Minibinder design against a bacterial DUF924 domain-containing protein

Target sequence: MADPVEVLDFWLGEVGPAGWYAGGDELDAEVRQRFAEAWQAALGGGLEHWVEGTVATLAYIVLTDQMPRNMFRGTAEAFASDPLALAAARAALAAGWDMNAPEPERQFFYMPFEHSENAEDQALAVQLMTERLASDPEMALHARAHQAIIARFGRFPSRNDALGRETTPDEAVFLAEGGYGAVVRSLGG

Starting binder: MSRRRIRRFLDADNYDFDALLDEVSSGRSSTRARKLAKRIKRAFRSGASSSRLAFLLEMLASA

Computed backbone of the complex, before any changes:
Amino acid sequence: MADPVEVLDFWLGEVGPAGWYAGGDELDAEVRQRFAEAWQAALGGGLEHWVEGTVATLAYIVLTDQMPRNMFRGTAEAFASDPLALAAARAALAAGWDMNAPEPERQFFYMPFEHSENAEDQALAVQLMTERLASDPEMALHARAHQAIIARFGRFPSRNDALGRETTPDEAVFLAEGGYGAVVRSLGG
Amino acid sequence: MSRRRIRRFLDADNYDFDALLDEVSSGRSSTRARKLAKRIKRAFRSGASSSRLAFLLEMLASA
């Protein structure tokens, strides 16, 4: 089973910034092959001991927040470990572990808040992305785009199909008008 | 080696990076540890910040 350093060496070293937002079937298949067992262990409560210090906690958050979005694209499993990632991110903030990671890697400590359908978590994400990721102002722009969607709908309509949630007429209009991308453009991106 | 100890070493007025890397690498002979040590050496030669070096060295210490 993968360990914290293997998770980070892969995600931060092999994939790197160029791959974090590229997507693709080959990356998704490799993530599944190498990390699905570790993810299952996390989901079952077996990896809570990783939530200690900067390196292991960051690895846990990448495993529970980022990697499921590759492994289970388009399905409910993509979001199943989000509560685990969020709890670990809260612990990291309380301990100050996030500030021991450099930019751009530090961003992954804050992604669970940006991914949350809770308005208070969204406000925290905007604050953290603005104040603690200053080298890349686009991070704050994207956090504000996420916040605007939650402020409007209370949830991310783009997840409705994967989660089996019925799309409301207002959400259908939003998605037809360009969804997330339209929000980013309206905020100046 | 702890992040605090690594950070103190990197913040010293005069330090030997190769000696620090050797100490953190001690007993870590896996292929992954060796690749990580090479990556850290390249990062140092490329002028990586003390914060980045400390993070990478903490990864190696945990490897």

All structures and binding effects described here were computed, and none was measured.

The first step made Arg32→Tyr + Arg52→Ala + Met59→Leu in the starting binder, the initial template, and predicted affinity was lower. Arg32 in helix 3 had paired with the target's Asp3 and Glu6, and Arg52 in helix 4 with its Glu105 and Glu103 backbone. The binder shifted, leaving Tyr32 against target Asp9 and Gly13, Ala52 with little contact, and Leu59 on target Leu8 but off Val55. Removing two positive charges from an acidic surface probably contributed.

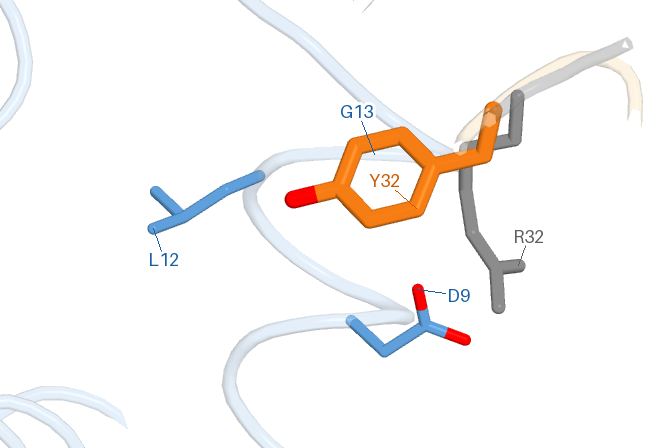
Arg32→Tyr near target Asp9, Leu12 and Gly13, with the old side chain gray, the new one orange and target residues blue. Here and below, any dashes link polar atoms that lie close in one sampled model; some don't hold up in repeat predictions, and the text doesn't count them.

Arg32→Tyr + Arg39→Phe + Glu58→Phe came out far behind in the prediction. The complex could not be modelled reliably. Aromatic rings could not have reproduced the salt bridges of Arg32, or that of Arg39 with target Asp9, a plausible cause.

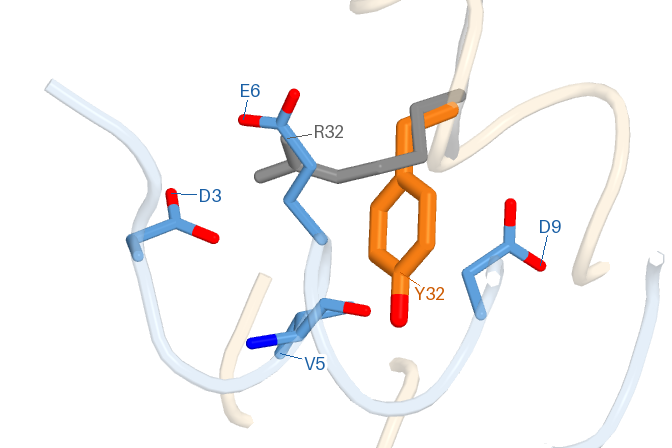
Arg32→Tyr beside target Asp3, Val5, Glu6 and Asp9.

Glu58→Asp + Met59→Gly was predicted to diminish binding greatly, and left the binder's placement uncertain. Both helix 4 residues had rested on target Val55, and Met59 also on Leu8. Glycine offered no side chain to cover this hydrophobic patch and may have weakened the helix.

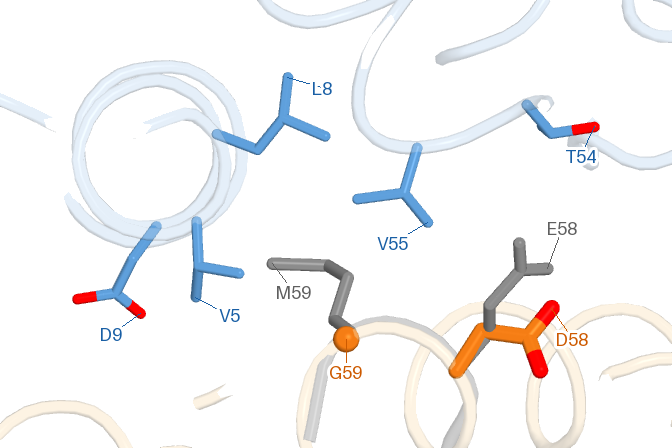
Glu58→Asp and Met59→Gly near target Leu8, Thr54 and Val55.

With Leu36→Asp + Phe55→Val + Ser62→Tyr, the modelled interface deteriorated severely, and no dependable arrangement emerged. Binder Phe55 had nestled among the target's Leu12, Thr54, Leu58, Ala101 and Pro102. Valine was probably too small for that pocket, though the changes at 36 and 62, both near target Val5, could also have mattered.

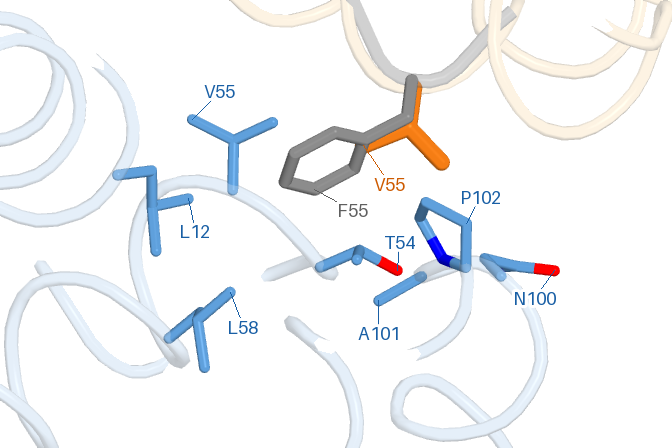
Phe55→Val among target Leu12, Thr54, Leu58, Ala101 and Pro102.

Arg32→Ala + Ser51→Glu + Leu57→His left predicted affinity about level, and the template stayed. Ala32 gave up the arginine's salt bridges, but Glu51 lay against target Pro102 and paired with Arg106, while binder Lys35 picked up target Asp9 and Glu14. These gains may have offset the loss. Position 57 made no lasting contact in either form.

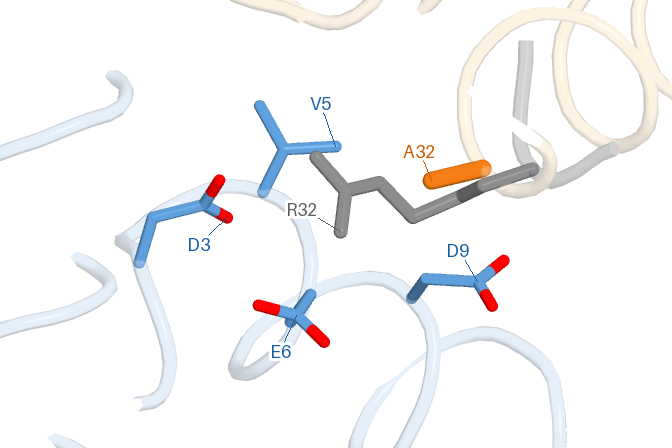
Arg32→Ala near target Asp3, Val5 and Glu6.

For Arg3→Lys + Arg39→Phe + Ser62→His, predicted affinity was much lower. Arg3 in helix 1 had hydrogen-bonded to target Asn100, which lysine failed to hold despite its like charge. Phe39 lost the link to target Asp9, and a new contact between His62 and target Val55 apparently did not compensate.

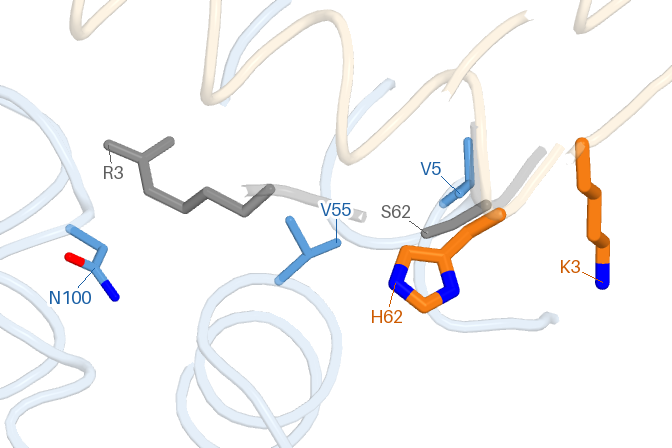
Arg3→Lys and Ser62→His with target Val5, Val55 and Asn100.

Arg52→Ser + Met59→Lys fell far behind in the prediction, with no trustworthy binding mode. Serine was probably too short to stand in for Arg52 at target Pro102, Glu103 and Glu105, and lysine brought a charge to where methionine had covered nonpolar side chains.

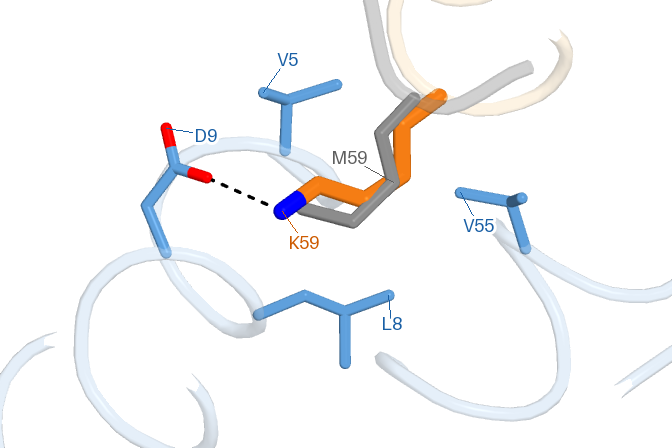
Met59→Lys near target Val5, Leu8, Asp9 and Val55.

The next step, Leu36→Val + Phe55→Tyr + Glu58→Asp, was predicted to diminish binding sharply. The model could not settle where the binder sat. Tyrosine added a hydroxyl that the largely nonpolar pocket around Phe55 may not have accommodated, but two other side chains were shortened at the same time.

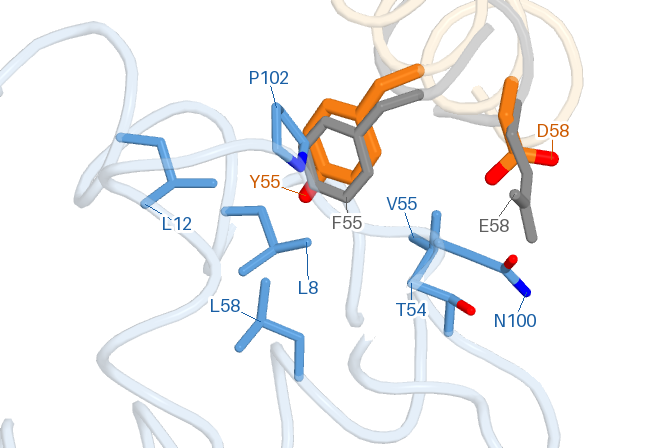
Phe55→Tyr and Glu58→Asp near target Leu12, Thr54, Val55 and Leu58.

Arg3→Phe + Phe55→Tyr came out far behind in the prediction too, again without a credible complex. Besides placing a hydroxyl at the pocket, it removed the side chain that had hydrogen-bonded to target Asn100.

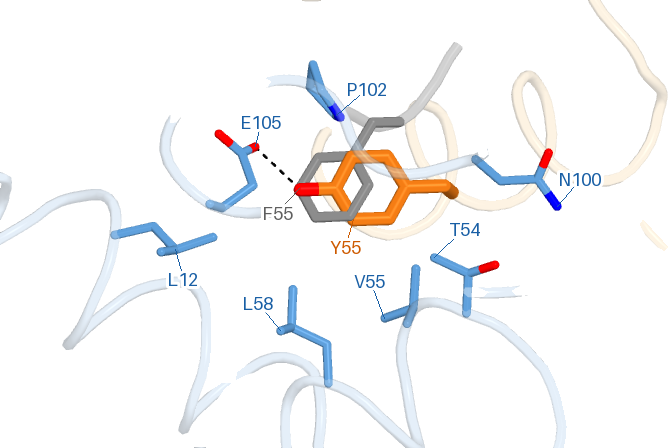
Phe55→Tyr among target Leu12, Thr54, Leu58 and Pro102.

Arg39→Asn + Glu58→Leu + Ala63→Leu made no appreciable difference to predicted binding and was not kept. Asn39 let go of target Asp9, Leu58 only grazed target Thr54 and Val55, and the terminal Leu63 settled on target Val5 as Arg32 left it. The Arg39 salt bridge thus seemed dispensable in this combination.

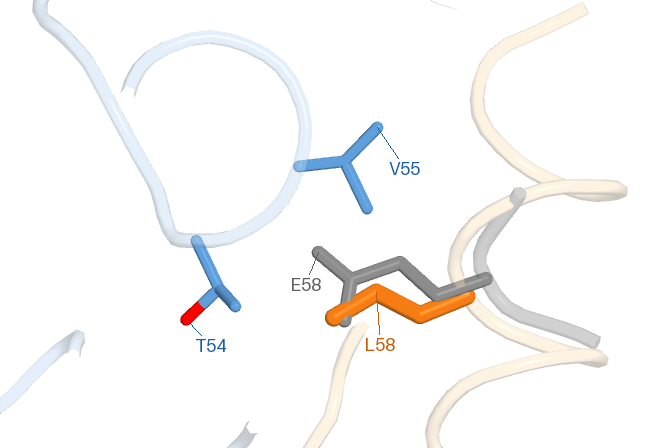
Glu58→Leu beside target Thr54 and Val55.

Arg3→His + Glu58→Asp was predicted to boost binding, and became the template. His3 still lay against target Asn100 and hydrogen-bonded to it, though without arginine's backbone bond, and Asp58 drew back from target Val55. These contacts did not explain the gain. Since Asp58 was tolerated here, its companion replacements became the likelier causes of the earlier losses.

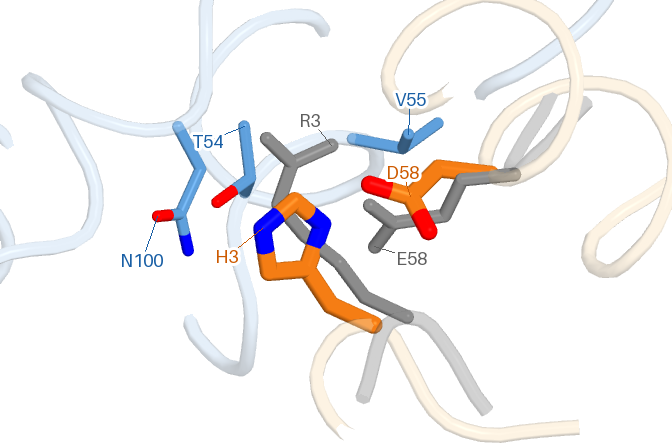
Arg3→His and Glu58→Asp with target Thr54, Val55 and Asn100.

On the new template, Arg32→Tyr + Phe55→Tyr gave a far lower predicted affinity and an unresolved placement. It took away the charge that had paired with target Asp3 and altered the ring in the pocket. Arg32 had been removed once without net cost, so suspicion fell more on Tyr55.

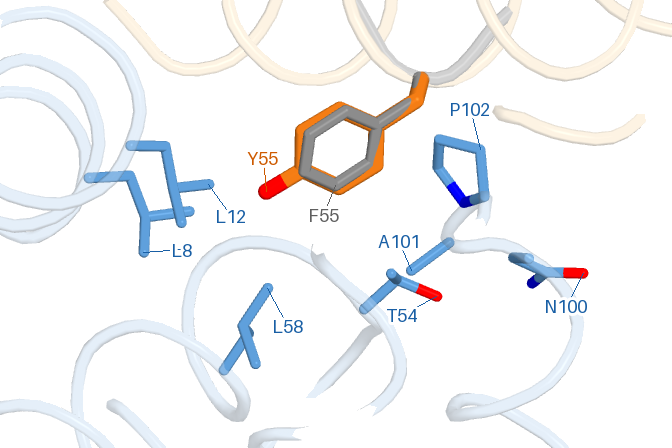
Phe55→Tyr near target Leu8, Leu12, Leu58 and Pro102.

His3→Arg + Gly27→Arg came out behind in the prediction. The restored Arg3 touched target Asn100 but formed no hydrogen bond, and loop position 27 stayed clear of the target. This was consistent with histidine suiting position 3 better, although losing the loop glycine could also have had a cost.

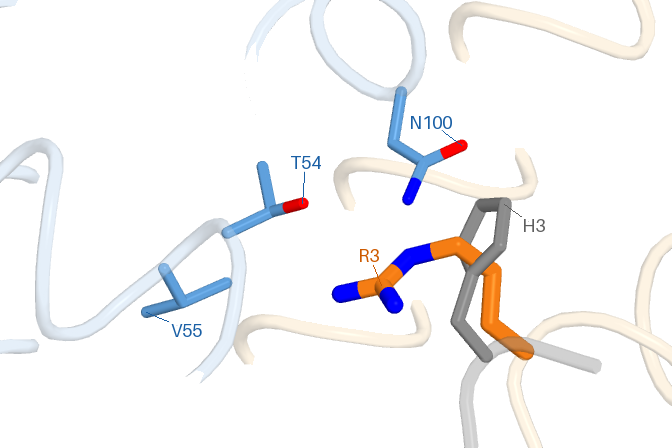
His3→Arg with target Thr54, Val55 and Asn100.

After Arg52→His + Phe55→Tyr + Ala63→Arg, the modelled interface deteriorated badly, and the binder could not be positioned with any certainty. Histidine was unlikely to match the salt bridge from Arg52 to target Glu105, Tyr55 again made the pocket residue more polar, and Arg63 put a charge where alanine had met target Val5.

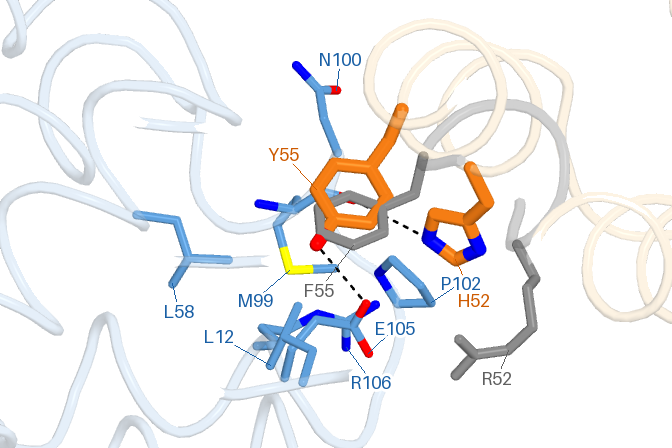
Arg52→His and Phe55→Tyr near target Leu12, Pro102 and Glu105.

Leu36→Ser + Met59→Arg + Ala63→Gly was predicted to diminish binding. Arg59 kept contact with target Val55 and paired with Asp9, but no longer covered Leu8. Ser36 and Gly63 largely withdrew from target Val5, and Phe55 traded target Thr54 for Glu105. The new salt bridge apparently did not repay the lost nonpolar contact.

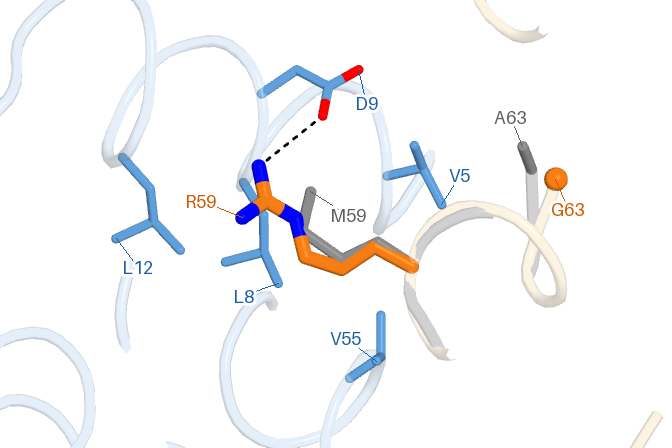
Met59→Arg and Ala63→Gly near target Val5, Leu8, Asp9 and Val55.

With Ser51→Glu + Ser62→Glu + Ala63→Leu, the modelled interface improved, and this design became the template. Where the serines had made only glancing contact, Glu51 rested on target Pro102 and paired with Arg106, and Glu62 leaned on target Val55. Leu63 covered target Val5, which Arg32 released. The longer side chains probably extended the interface at both ends of helix 4, but no one replacement could be credited.

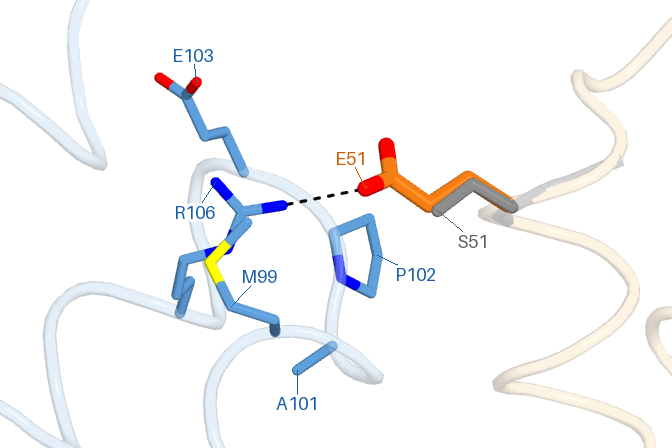
Ser51→Glu near target Pro102, Glu103 and Arg106.

Thr31→Pro + Lys38→Arg came out even with the template in the prediction and was not adopted. Neither helix 3 position held the target before or after.

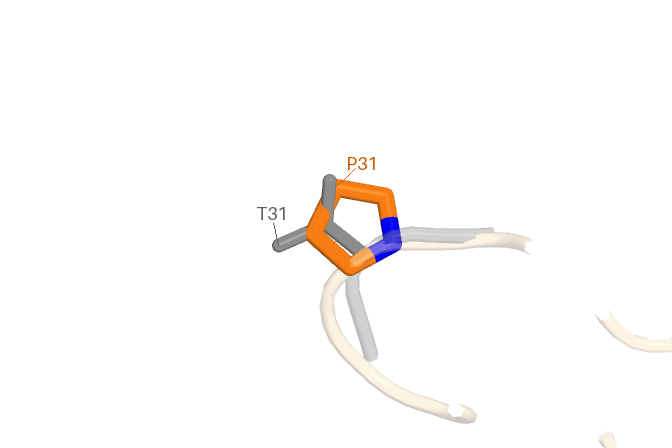
Thr31→Pro, with no target residue close enough to draw.

Tyr15→Leu + Lys38→Arg also left predicted affinity essentially unchanged, so the template stood. Position 15, in a binder loop, made no persistent target contact with either side chain, nor did position 38.

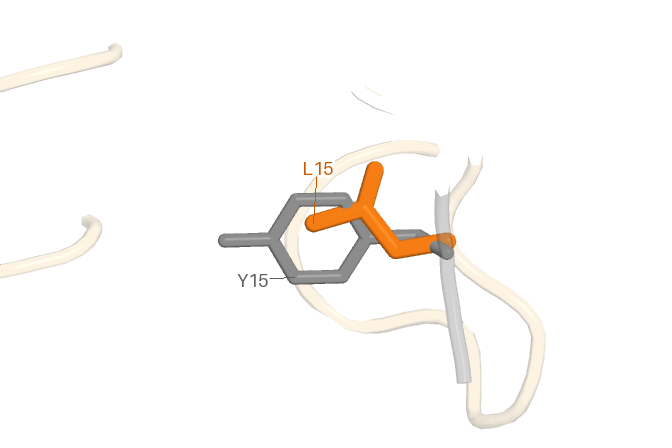
Tyr15→Leu, with no target residue near enough to show.

The best design carried Arg3→His + Ser51→Glu + Glu58→Asp + Ser62→Glu + Ala63→Leu. It came out far ahead of the starting binder in the prediction, with a confidently modelled interface.

Final binder: MSHRRIRRFLDADNYDFDALLDEVSSGRSSTRARKLAKRIKRAFRSGASSERLAFLLDMLAEL

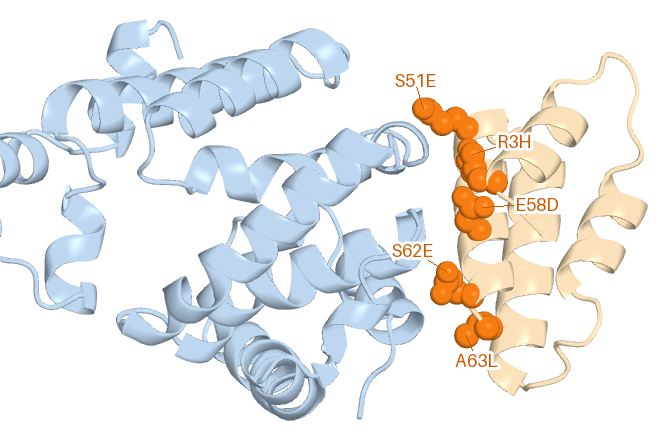
The final complex, with the target pale blue, the binder pale orange and side chains that differ from the start as orange spheres.

The predictions favored a binder whose helix 4 carried most of the interface, centered on Phe55 in the pocket formed by target Leu12, Thr54, Leu58, Ala101 and Pro102. Around it they favored Met59 and Glu62 against target Val55, and a nonpolar residue such as Leu63 on target Val5. Charges were best matched locally, with Arg52 toward target Glu105 and Glu51 toward target Arg106. From helix 1, His3 supplied a hydrogen bond to target Asn100. Arg32 and Arg39 in helix 3 paired with target Asp3 and Asp9, though each could be lost without net cost when other contacts were gained.

The predictions argued against tyrosine or valine at binder position 55, replacing Arg52 or Met59, and aromatic residues at 32 or 39. Every variant with one of these changes fell behind, but each carried other replacements too, so the individual preferences remained inferences.